An asparagine on a loop of the bacterial translation initiation factor IF-3 offers both its side chain and its backbone for hydrogen bonding. Beside it lie a largely hydrophobic patch of strands and a helix rich in charged residues.

Target sequence: MGVSKIHYRGKRNQKTQERQTRSNYQIRAKEILLIDHENKQVGVMTPSEAMERAEEVGLDLVEVSPNAKPPVCKIMDYGKYQYEKNKRAREARKKQTKIVLKEIQFRPDTAEHDYQFKKRHVEDFLKNGWKVRATVRFRGREMLHTELGKNMLARLEEDVSELAEVEQPPRMETRVMYMLLTPKSS

The starting design is a helical minibinder of 65 residues: SLDALVLFGDYLDPDEVARLQDDFDREEAEIYRRHPEGEAMARELGRLYADYFQLADRYAALAAQ

Here is the predicted structure of the unmutated complex.
């Protein structure tokens, strides 16, 4: 069995920077629609004019709807707004990751180095929030020793018990034994 | 579009937040349909955003009691 090169790197560098709300000098539109700190619409103006108003009340200019035409900005506390937005984004990602299912196949007599390699993939999938279907395929006379597959899946379950819960315990279907792992909430 | 979960998630259950999000999105789309560009569109859009921020403040005030 060939093993594909692993090309994935740490995901922290790519995901955390894609959802930052723009504020103050970061706002690039030529004109914006301003809502003031008292939730009153002020009208269309330049970001410079809006920032002046924000400074007068000791607050920030926050681009709350960048895709509106013109973009909509509000005078408010940026730190509070960004905190709530990041919190809700994390909750939404947890819900989405329950849709992804990854499958990884073991052999009944998987060698120790192959086991560790594949376990690392299982750990990575679980850390990404993905469900894992761990399978053991039996061929020919290997069917006389299905306990080897059960023992391996039991080992995997224990080895990843801090990252996952067993959604479906080991089941035999024809010549394939499989177990379904669900990542624990983080 | 306005993010209703950010504004209302602390005060309303998920079904109510989803309803508010749908209402906002529908009203915003209607404004663009009636007024593709111009001062009338900007005025209506501003009123819509202001209304929802005022609503969020109202829920926050009630929760503080």
């Amino acid at each position: 069995m060939g093993v594909s090169k692993i090309h994935y790197r740490g995901k922290r560098n790519q995901k955390t920077q894609e959802r930052q709300t723009r504020s103050n000098y970061q706002i690039r539109a030529k004109e914006i629609l301003l809502i003031d700190h008292e939730n009153k619409q002020v009208g269309v103006m330049t970001p410079s004019e809006a920032m002046e108003r924000a400074e007068e009340v000791g607050l920030d200019l926050v681009e709350v709807s960048p895709n509106a035409k013109p973009p909509v900005c509000k005078i408010m506390d940026y730190g509070k707004y960004q905190y709530e937005k990041n919190k809700r984004a994390r909750e939404a990602r947890k819900k989405q990751t329950k849709i992804v299912l990854k499958e990884i196949q073991f052999r009944p007599d998987t060698a120790e180095h192959d086991y560790q390699f594949k376990k690392r993939h299982v750990e990575d999938f679980l850390k990404n929030g993905w469900k894992v279907r761990a399978t053991v395929r039996f061929r020919g006379r290997e069917m006389l020793h299905t306990e080897l597959g059960k023992n391996m899946l039991a080992r995997l379950e224990e080895d990843v018990s801090e990252l996952a819960e067993v959604e479906q315990p080991p089941r035999m279907e024809t010549r394939v034994m499989y177990m379904l792992l669900t990542p624990k909430s983080s | 579009s306005l993010d209703a979960l950010v504004l209302f998630g602390d005060y309303l259950d998920p079904d109510e937040v989803a309803r508010l999000q749908d209402d906002f999105d529908r009203e915003e789309a209607e404004i663009y349909r009636r007024h593709p560009e111009g001062e009338a569109m900007a005025r209506e859009l501003g009123r819509l955003y202001a209304d929802y921020f005022q609503l969020a403040d109202r829920y926050a005030a009630l929760a503080a009691q």

All structures and binding outcomes here are computed predictions, not assay measurements.

The binder's third helix lays Leu45, Tyr49 and Phe53 across the strands, while its Gln54 and Asp57 hydrogen-bond to that asparagine, the target's Asn39. The binder's first helix meets the charged helix through Leu5, Val6 and Asp10. Each candidate is made from the best design so far, called the parent, and compared with it. Edits always name binder residues.

In the Leu5Glu, Asp10Lys, Ala42Val candidate, the predicted interaction with the target is greatly weakened. In the parent, Leu5 rests against the target's Arg88, Asp10 forms salt bridges with Lys87 and Arg88, and Ala42 only grazes the strands. The candidate has no reliable placement, so its contacts cannot show which edit is responsible.

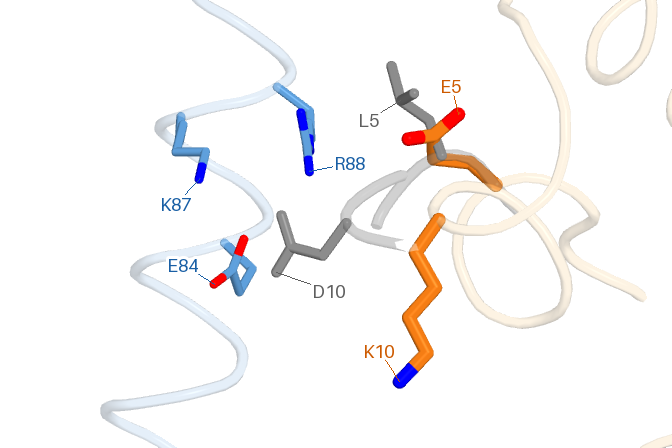
Asp10Lys and Leu5Glu are overlaid on the parent's pose near the target's Glu84, Lys87 and Arg88, with old side chains gray, new ones orange and target residues blue. Dashes in these pictures mark polar contacts in a single prediction; only those that persist from model to model count as bonds in the text.

The Asp10Glu, Leu45Trp, Ala50Lys candidate, set against the parent, is a much weaker predicted binder. Its position on the target is uncertain. Glutamate keeps the charge at position 10, but the other edits add bulk where Leu45 meets the target's Leu33 and Ala50 skims Ile35, Asn39 and Gln41. Crowding is a plausible cause.

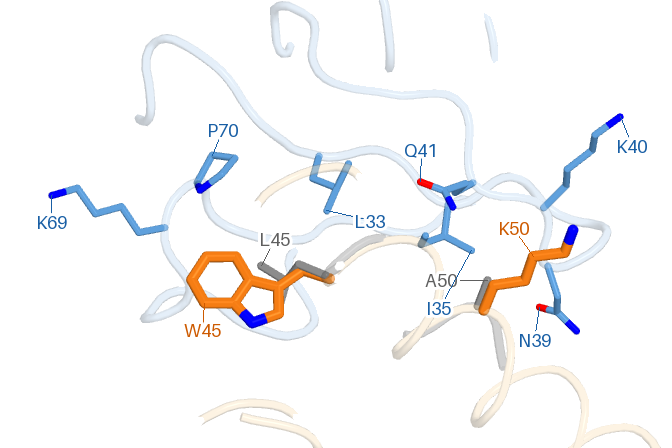
Leu45Trp and Ala50Lys are overlaid on the parent's pose near the target's Leu33, Ile35, Asn39 and Gln41.

Together, Asp10Lys, Glu37Thr and Ala50Ser make the design bind better in the prediction. Ser50 adds a hydrogen bond to the backbone of the target's Asn39, using a small hydroxyl where alanine had none. Lys10 gives up the aspartate's salt bridges and only brushes the target, but it also removes a negative charge beside the target's Glu84. Position 37 has no steady contact before or after. The new bond and the relieved repulsion may both help, though neither is isolated. This candidate becomes the parent.

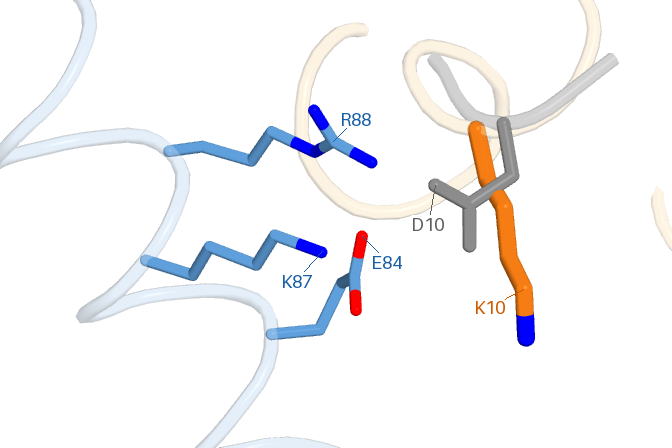
Asp10Lys is shown with the target's Glu84, Lys87 and Arg88.

With Leu5Tyr and Arg47Leu, the modelled interaction is far weaker. A larger ring replaces the leucine against the target's Arg88, and a hydrophobic side chain replaces an arginine that lightly touched Gln41. No dependable pose emerges, leaving the loss unexplained.

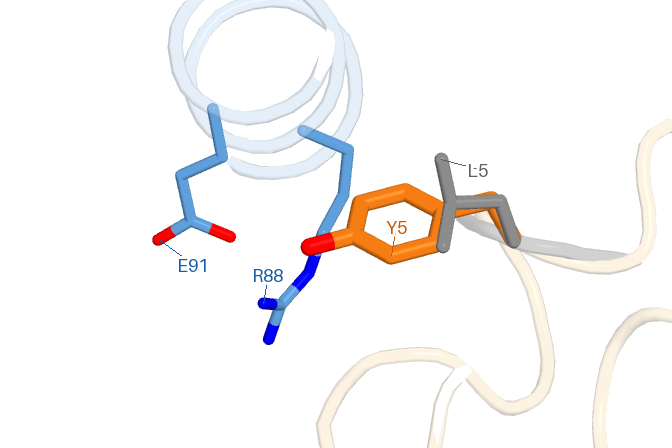
Leu5Tyr is overlaid on the parent's pose beside the target's Arg88 and Glu91.

The Asp3Lys, Tyr32Leu candidate is expected to bind much more weakly than the parent. It cannot be placed with confidence. Leucine lacks the hydroxyl with which Tyr32 bonds to the backbone of the target's Lys69, and Lys3 puts a positive charge near the target's Lys85. Either could be costly.

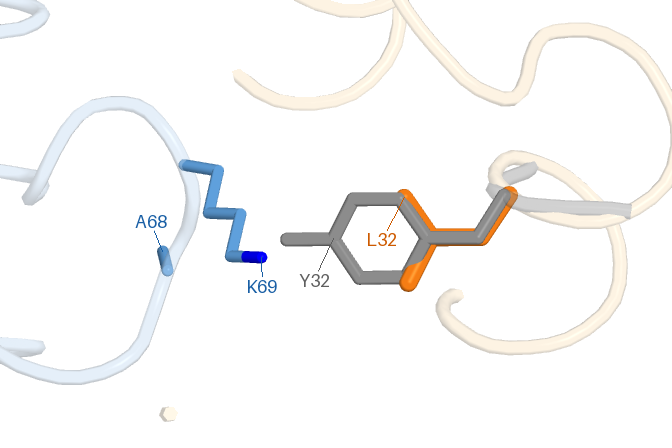
Tyr32Leu is overlaid on the parent's pose near the target's Ala68 and Lys69.

Met41Gln, Ala42Met and Gly46Arg make predicted binding far worse. All the original residues touch the target only lightly, and the candidate finds no settled pose. Gly46 faces the target's Leu33, Ile35 and Gln41, so its lack of a side chain may let the helix lie close in a way arginine would prevent.

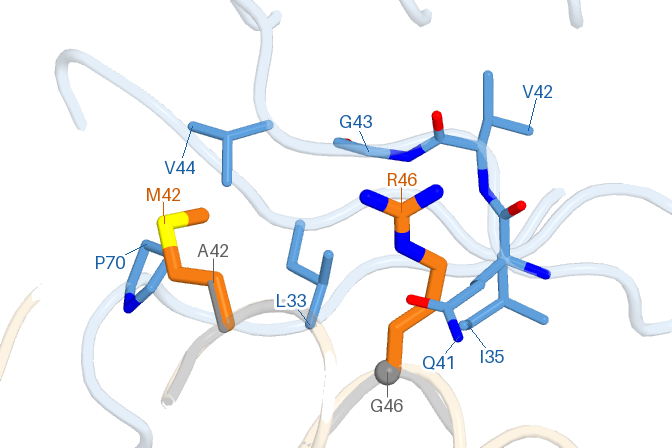
Gly46Arg and Ala42Met are overlaid on the parent's pose near the target's Leu33, Ile35, Gln41 and Val44.

In the Ala42Val, Tyr49Val, Phe53Trp candidate, the computed interaction is sharply weakened. The parent's Tyr49 lies against the target's Ile35, Ser65 and Val72 and hydrogen-bonds to Ser65, while Phe53 sits against Asn39, Val64 and Lys74. Shrinking one aromatic residue and enlarging the other probably spoils this fit, although the new pose is too uncertain to tell.

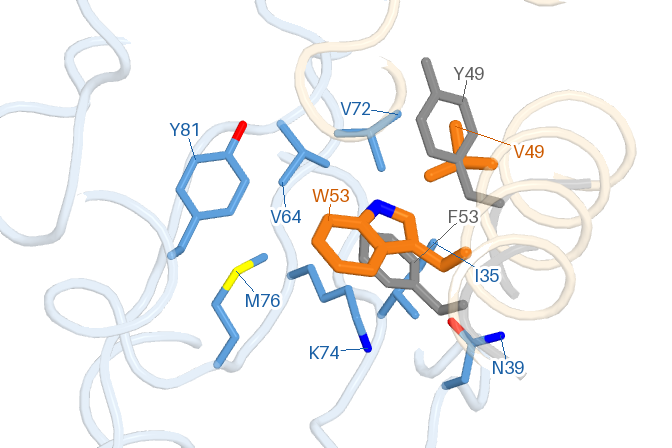
Phe53Trp and Tyr49Val are shown with the target's Ile35, Asn39, Val64, Val72 and Lys74.

Against the parent, the Val6Ser, Asp57Leu candidate is a far weaker predicted binder. It has no trustworthy pose. Serine offers less nonpolar surface than Val6 did to the target's Tyr81, Glu84 and Lys85, and leucine cannot reproduce Asp57's hydrogen bond to Asn39. Separate parts of the interface are thus altered at once.

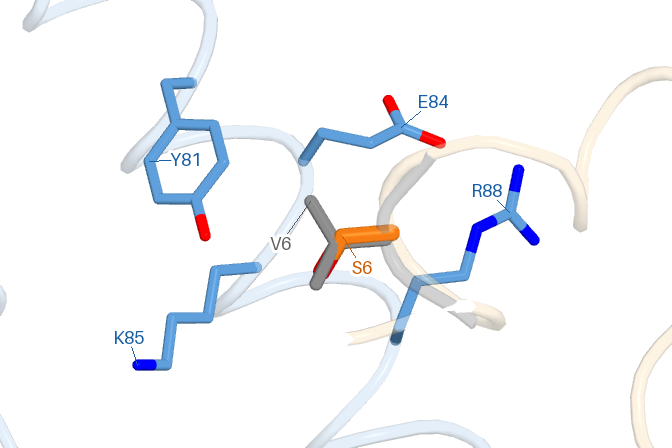
Val6Ser is overlaid on the parent's pose among the target's Tyr81, Glu84, Lys85 and Arg88.

Lys10Phe and Leu45His make the design bind much worse in the model. Phe10 gains packing against the target's Glu84 and Lys87, but the more polar His45 leaves Leu33 for Ala68, and the binder shifts. Although its Met41 now meets the target's Lys69, Tyr32 loses its backbone hydrogen bond and Tyr49 loses Ile35. The gains apparently do not repay a looser hold on the strands.

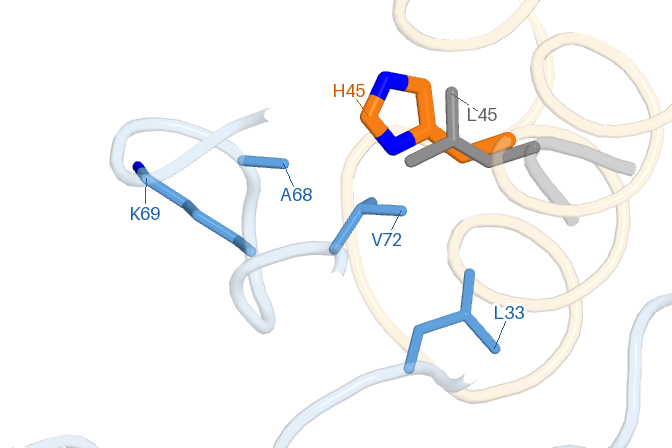
Leu45His is shown with the target's Leu33, Ala68, Lys69 and Val72.

With Val6Asp, Glu39Ser and Gln54Glu, the predicted interaction is weakened. Asp6 hydrogen-bonds to the target's Tyr81 and forms salt bridges with Lys85 and Arg88, and the binder's Lys10 pairs with Glu84. Glu54 trades packing against the target's Asn39 for a hydrogen bond, while the binder's position 39 still makes no steady contact. However, Leu5 loses its packing against the target's Arg88. Charged groups must shed water to pair, which may be why the new bonds do not compensate.

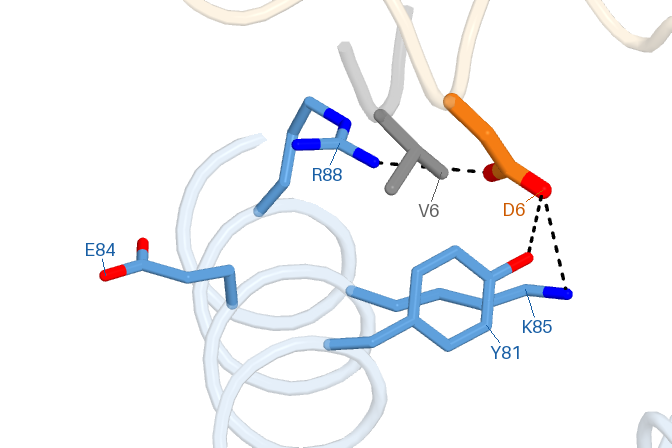
Val6Asp is shown with the target's Tyr81, Glu84, Lys85 and Arg88.

The Ala42Val, Gln54Asn candidate, compared with the parent, is a stronger predicted binder. Val42 fits against the target's Leu33 and Val44, a hydrophobic spot that alanine hardly reached. The shorter amide of Asn54 keeps contact with the target's Asn39 and adds a hydrogen bond to it. Both edits plausibly contribute, which suggests that the earlier candidates carrying Ala42Val suffered from their other edits. This candidate becomes the parent.

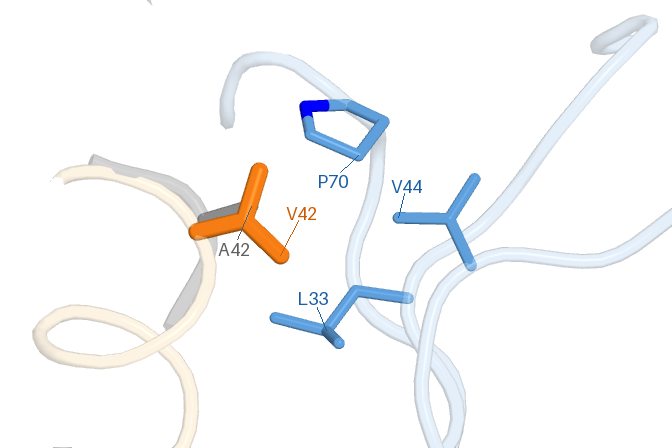
Ala42Val is shown with the target's Leu33, Val44 and Pro70.

Leu5Tyr, Val42Asn and Phe53Tyr make the modelled binding worse. Tyr5 still lies against the target's Arg88, but polar Asn42 keeps only Val44 and loses Leu33. Tyr53 makes a backbone hydrogen bond with the target's Asn39 while losing Val64, and the pose shifts. Reduced hydrophobic contact with the strands is a likely cause.

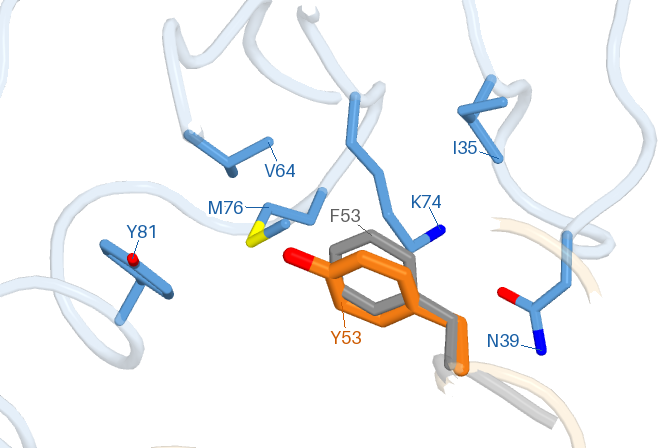
Phe53Tyr is shown with the target's Asn39, Val64, Lys74 and Met76.

In the Leu2Phe, Tyr49Ala, Phe53Tyr candidate, the predicted interaction is much weakened. Phe2, like the leucine, only grazes the target's Ser65. Ala49 keeps none of the tyrosine's packing or hydrogen bonding, and Tyr53 again bonds to the target's Asn39 but loses Met76. The binder moves, and its Ser1 loses a backbone hydrogen bond with Ser65. Removing the ring at position 49 is probably the main cost.

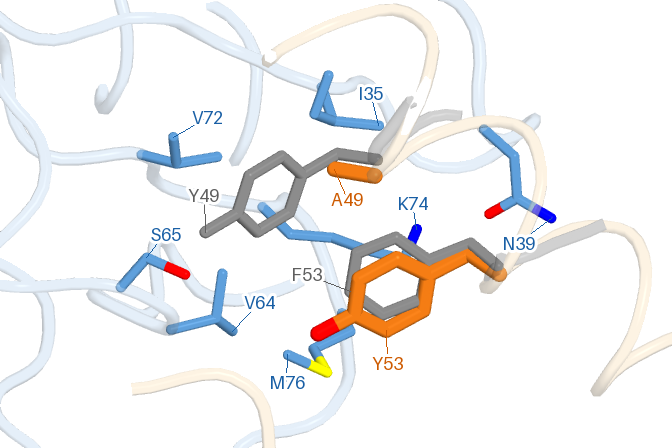
Phe53Tyr and Tyr49Ala are shown with the target's Ile35, Asn39, Val64, Ser65 and Val72.

Set against the parent, the Tyr49Leu, Ser50Val candidate is expected to be a far weaker binder. Leu49 still reaches the target's Ile35 and Val72, and Val50 touches Ile35 and Asn39, but the hydroxyl bonds to Ser65 and the Asn39 backbone are gone. The pose shifts, the binder's Ser1 and Tyr32 lose their hydrogen bonds, and Phe53 trades the target's Asn39 for Ile35. Hydrophobic contact alone seems insufficient to keep the helix in register.

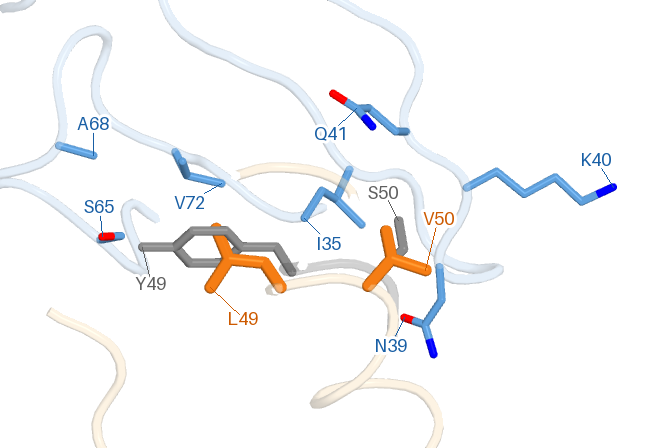
Tyr49Leu and Ser50Val are shown with the target's Ile35, Asn39, Ser65 and Val72.

Asp3Glu and Met41Ile make computed binding far worse. Where aspartate made only light contact, the longer Glu3 forms salt bridges with the target's Arg19 and Lys85 and a hydrogen bond with Thr21. Position 41 still just brushes the target's Lys69. In the shifted pose, the binder's Leu2, Val6 and Leu7 find new packing, but Ser1 loses the target's Ser65, Leu5 loses Arg88 and Val6 loses Glu84. The new pairings may draw the first helix out of place.

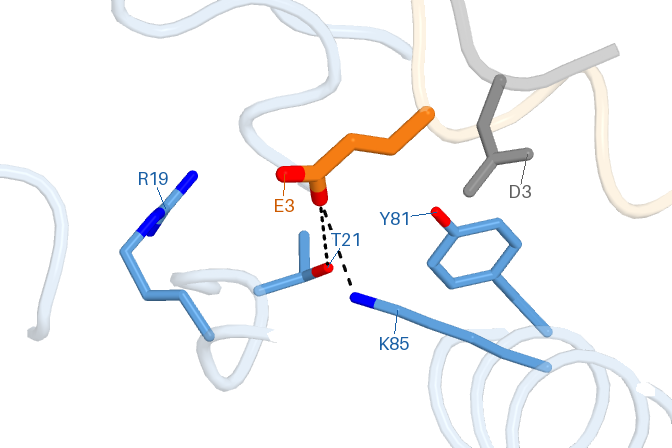
Asp3Glu is shown with the target's Arg19, Thr21, Tyr81 and Lys85.

With Pro14Glu, Glu28Met and Phe53Ser, the modelled interaction is greatly weakened. No reliable pose remains. Pro14 and Glu28 were marginal contacts, whereas Phe53 lay against the target's Asn39, Val64, Lys74 and Met76. Serine cannot fill that space, making it the likeliest cause.

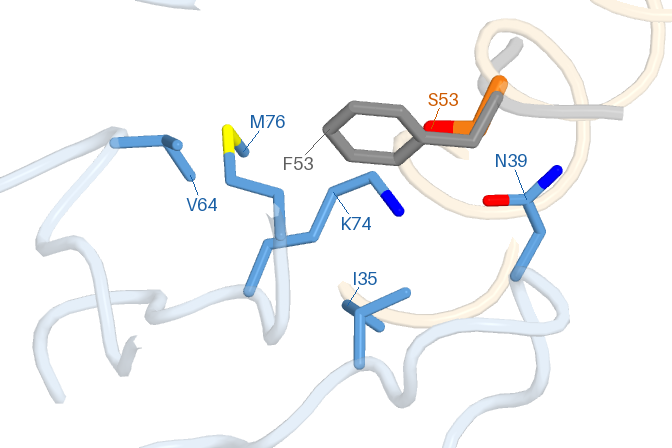
Phe53Ser is shown with the target's Ile35, Asn39, Val64, Lys74 and Met76.

The Leu5His, Lys10Leu, Ser50Gly candidate is a much weaker predicted binder than the parent. Leu10 gains packing against the target's Glu84, but His5 scarcely reaches Arg88 and Gly50 cannot make serine's bond to the Asn39 backbone. As the binder shifts, its Val6 loses the target's Glu84 and Phe53 loses Met76. Both contact regions appear to loosen.

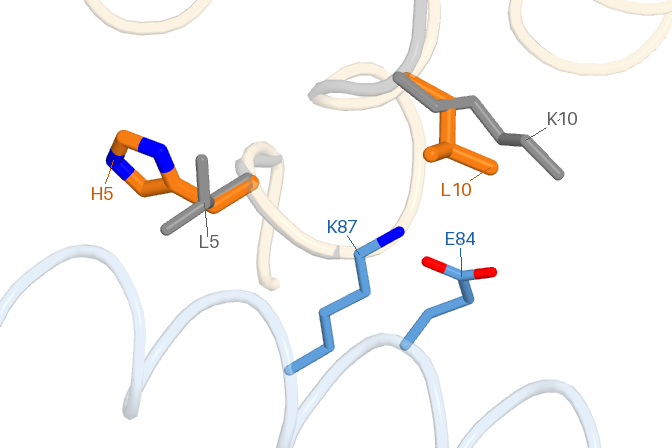
Lys10Leu and Leu5His are shown near the target's Glu84 and Lys87, with the parent overlaid on the new pose.

The best design overall is the Ala42Val, Gln54Asn candidate, which also inherits Asp10Lys, Glu37Thr and Ala50Ser. It has a confidently modelled interface and is predicted to bind far better than the starting design.

Final sequence: SLDALVLFGKYLDPDEVARLQDDFDREEAEIYRRHPTGEAMVRELGRLYSDYFNLADRYAALAAQ

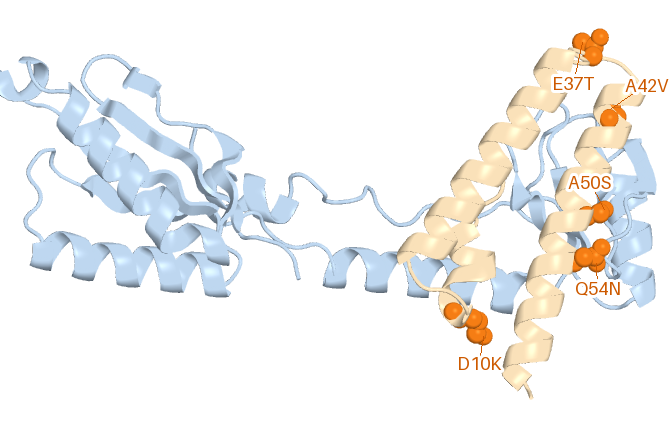
The whole final complex is shown with the target pale blue, the binder pale orange and the side chains that differ from the start as orange spheres.

For this target, the predictions favor a binder whose third helix lies close against the strands. Tyrosine at position 49 supplies both a ring for the target's Ile35 and Val72 and a hydroxyl for Ser65. Phenylalanine at 53 covers the target's Val64, Lys74 and Met76, while valine at 42 and leucine at 45 suit the patch around Leu33. The target's Asn39 is best met by compact polar side chains: the binder's Ser50, Asn54 and Asp57. At the edges, the favored designs keep Tyr32 for the target's Lys69 backbone, and nonpolar Leu5 and Val6, alongside Lys10, facing the charged helix.

Because the edits come in groups, these preferences are inferences. The predictions argue against bulky side chains at binder positions 45, 46 and 50, losing the aromatic ring at 49 or 53, removing the hydroxyls that bond to the target, and adding salt bridges at the expense of existing packing.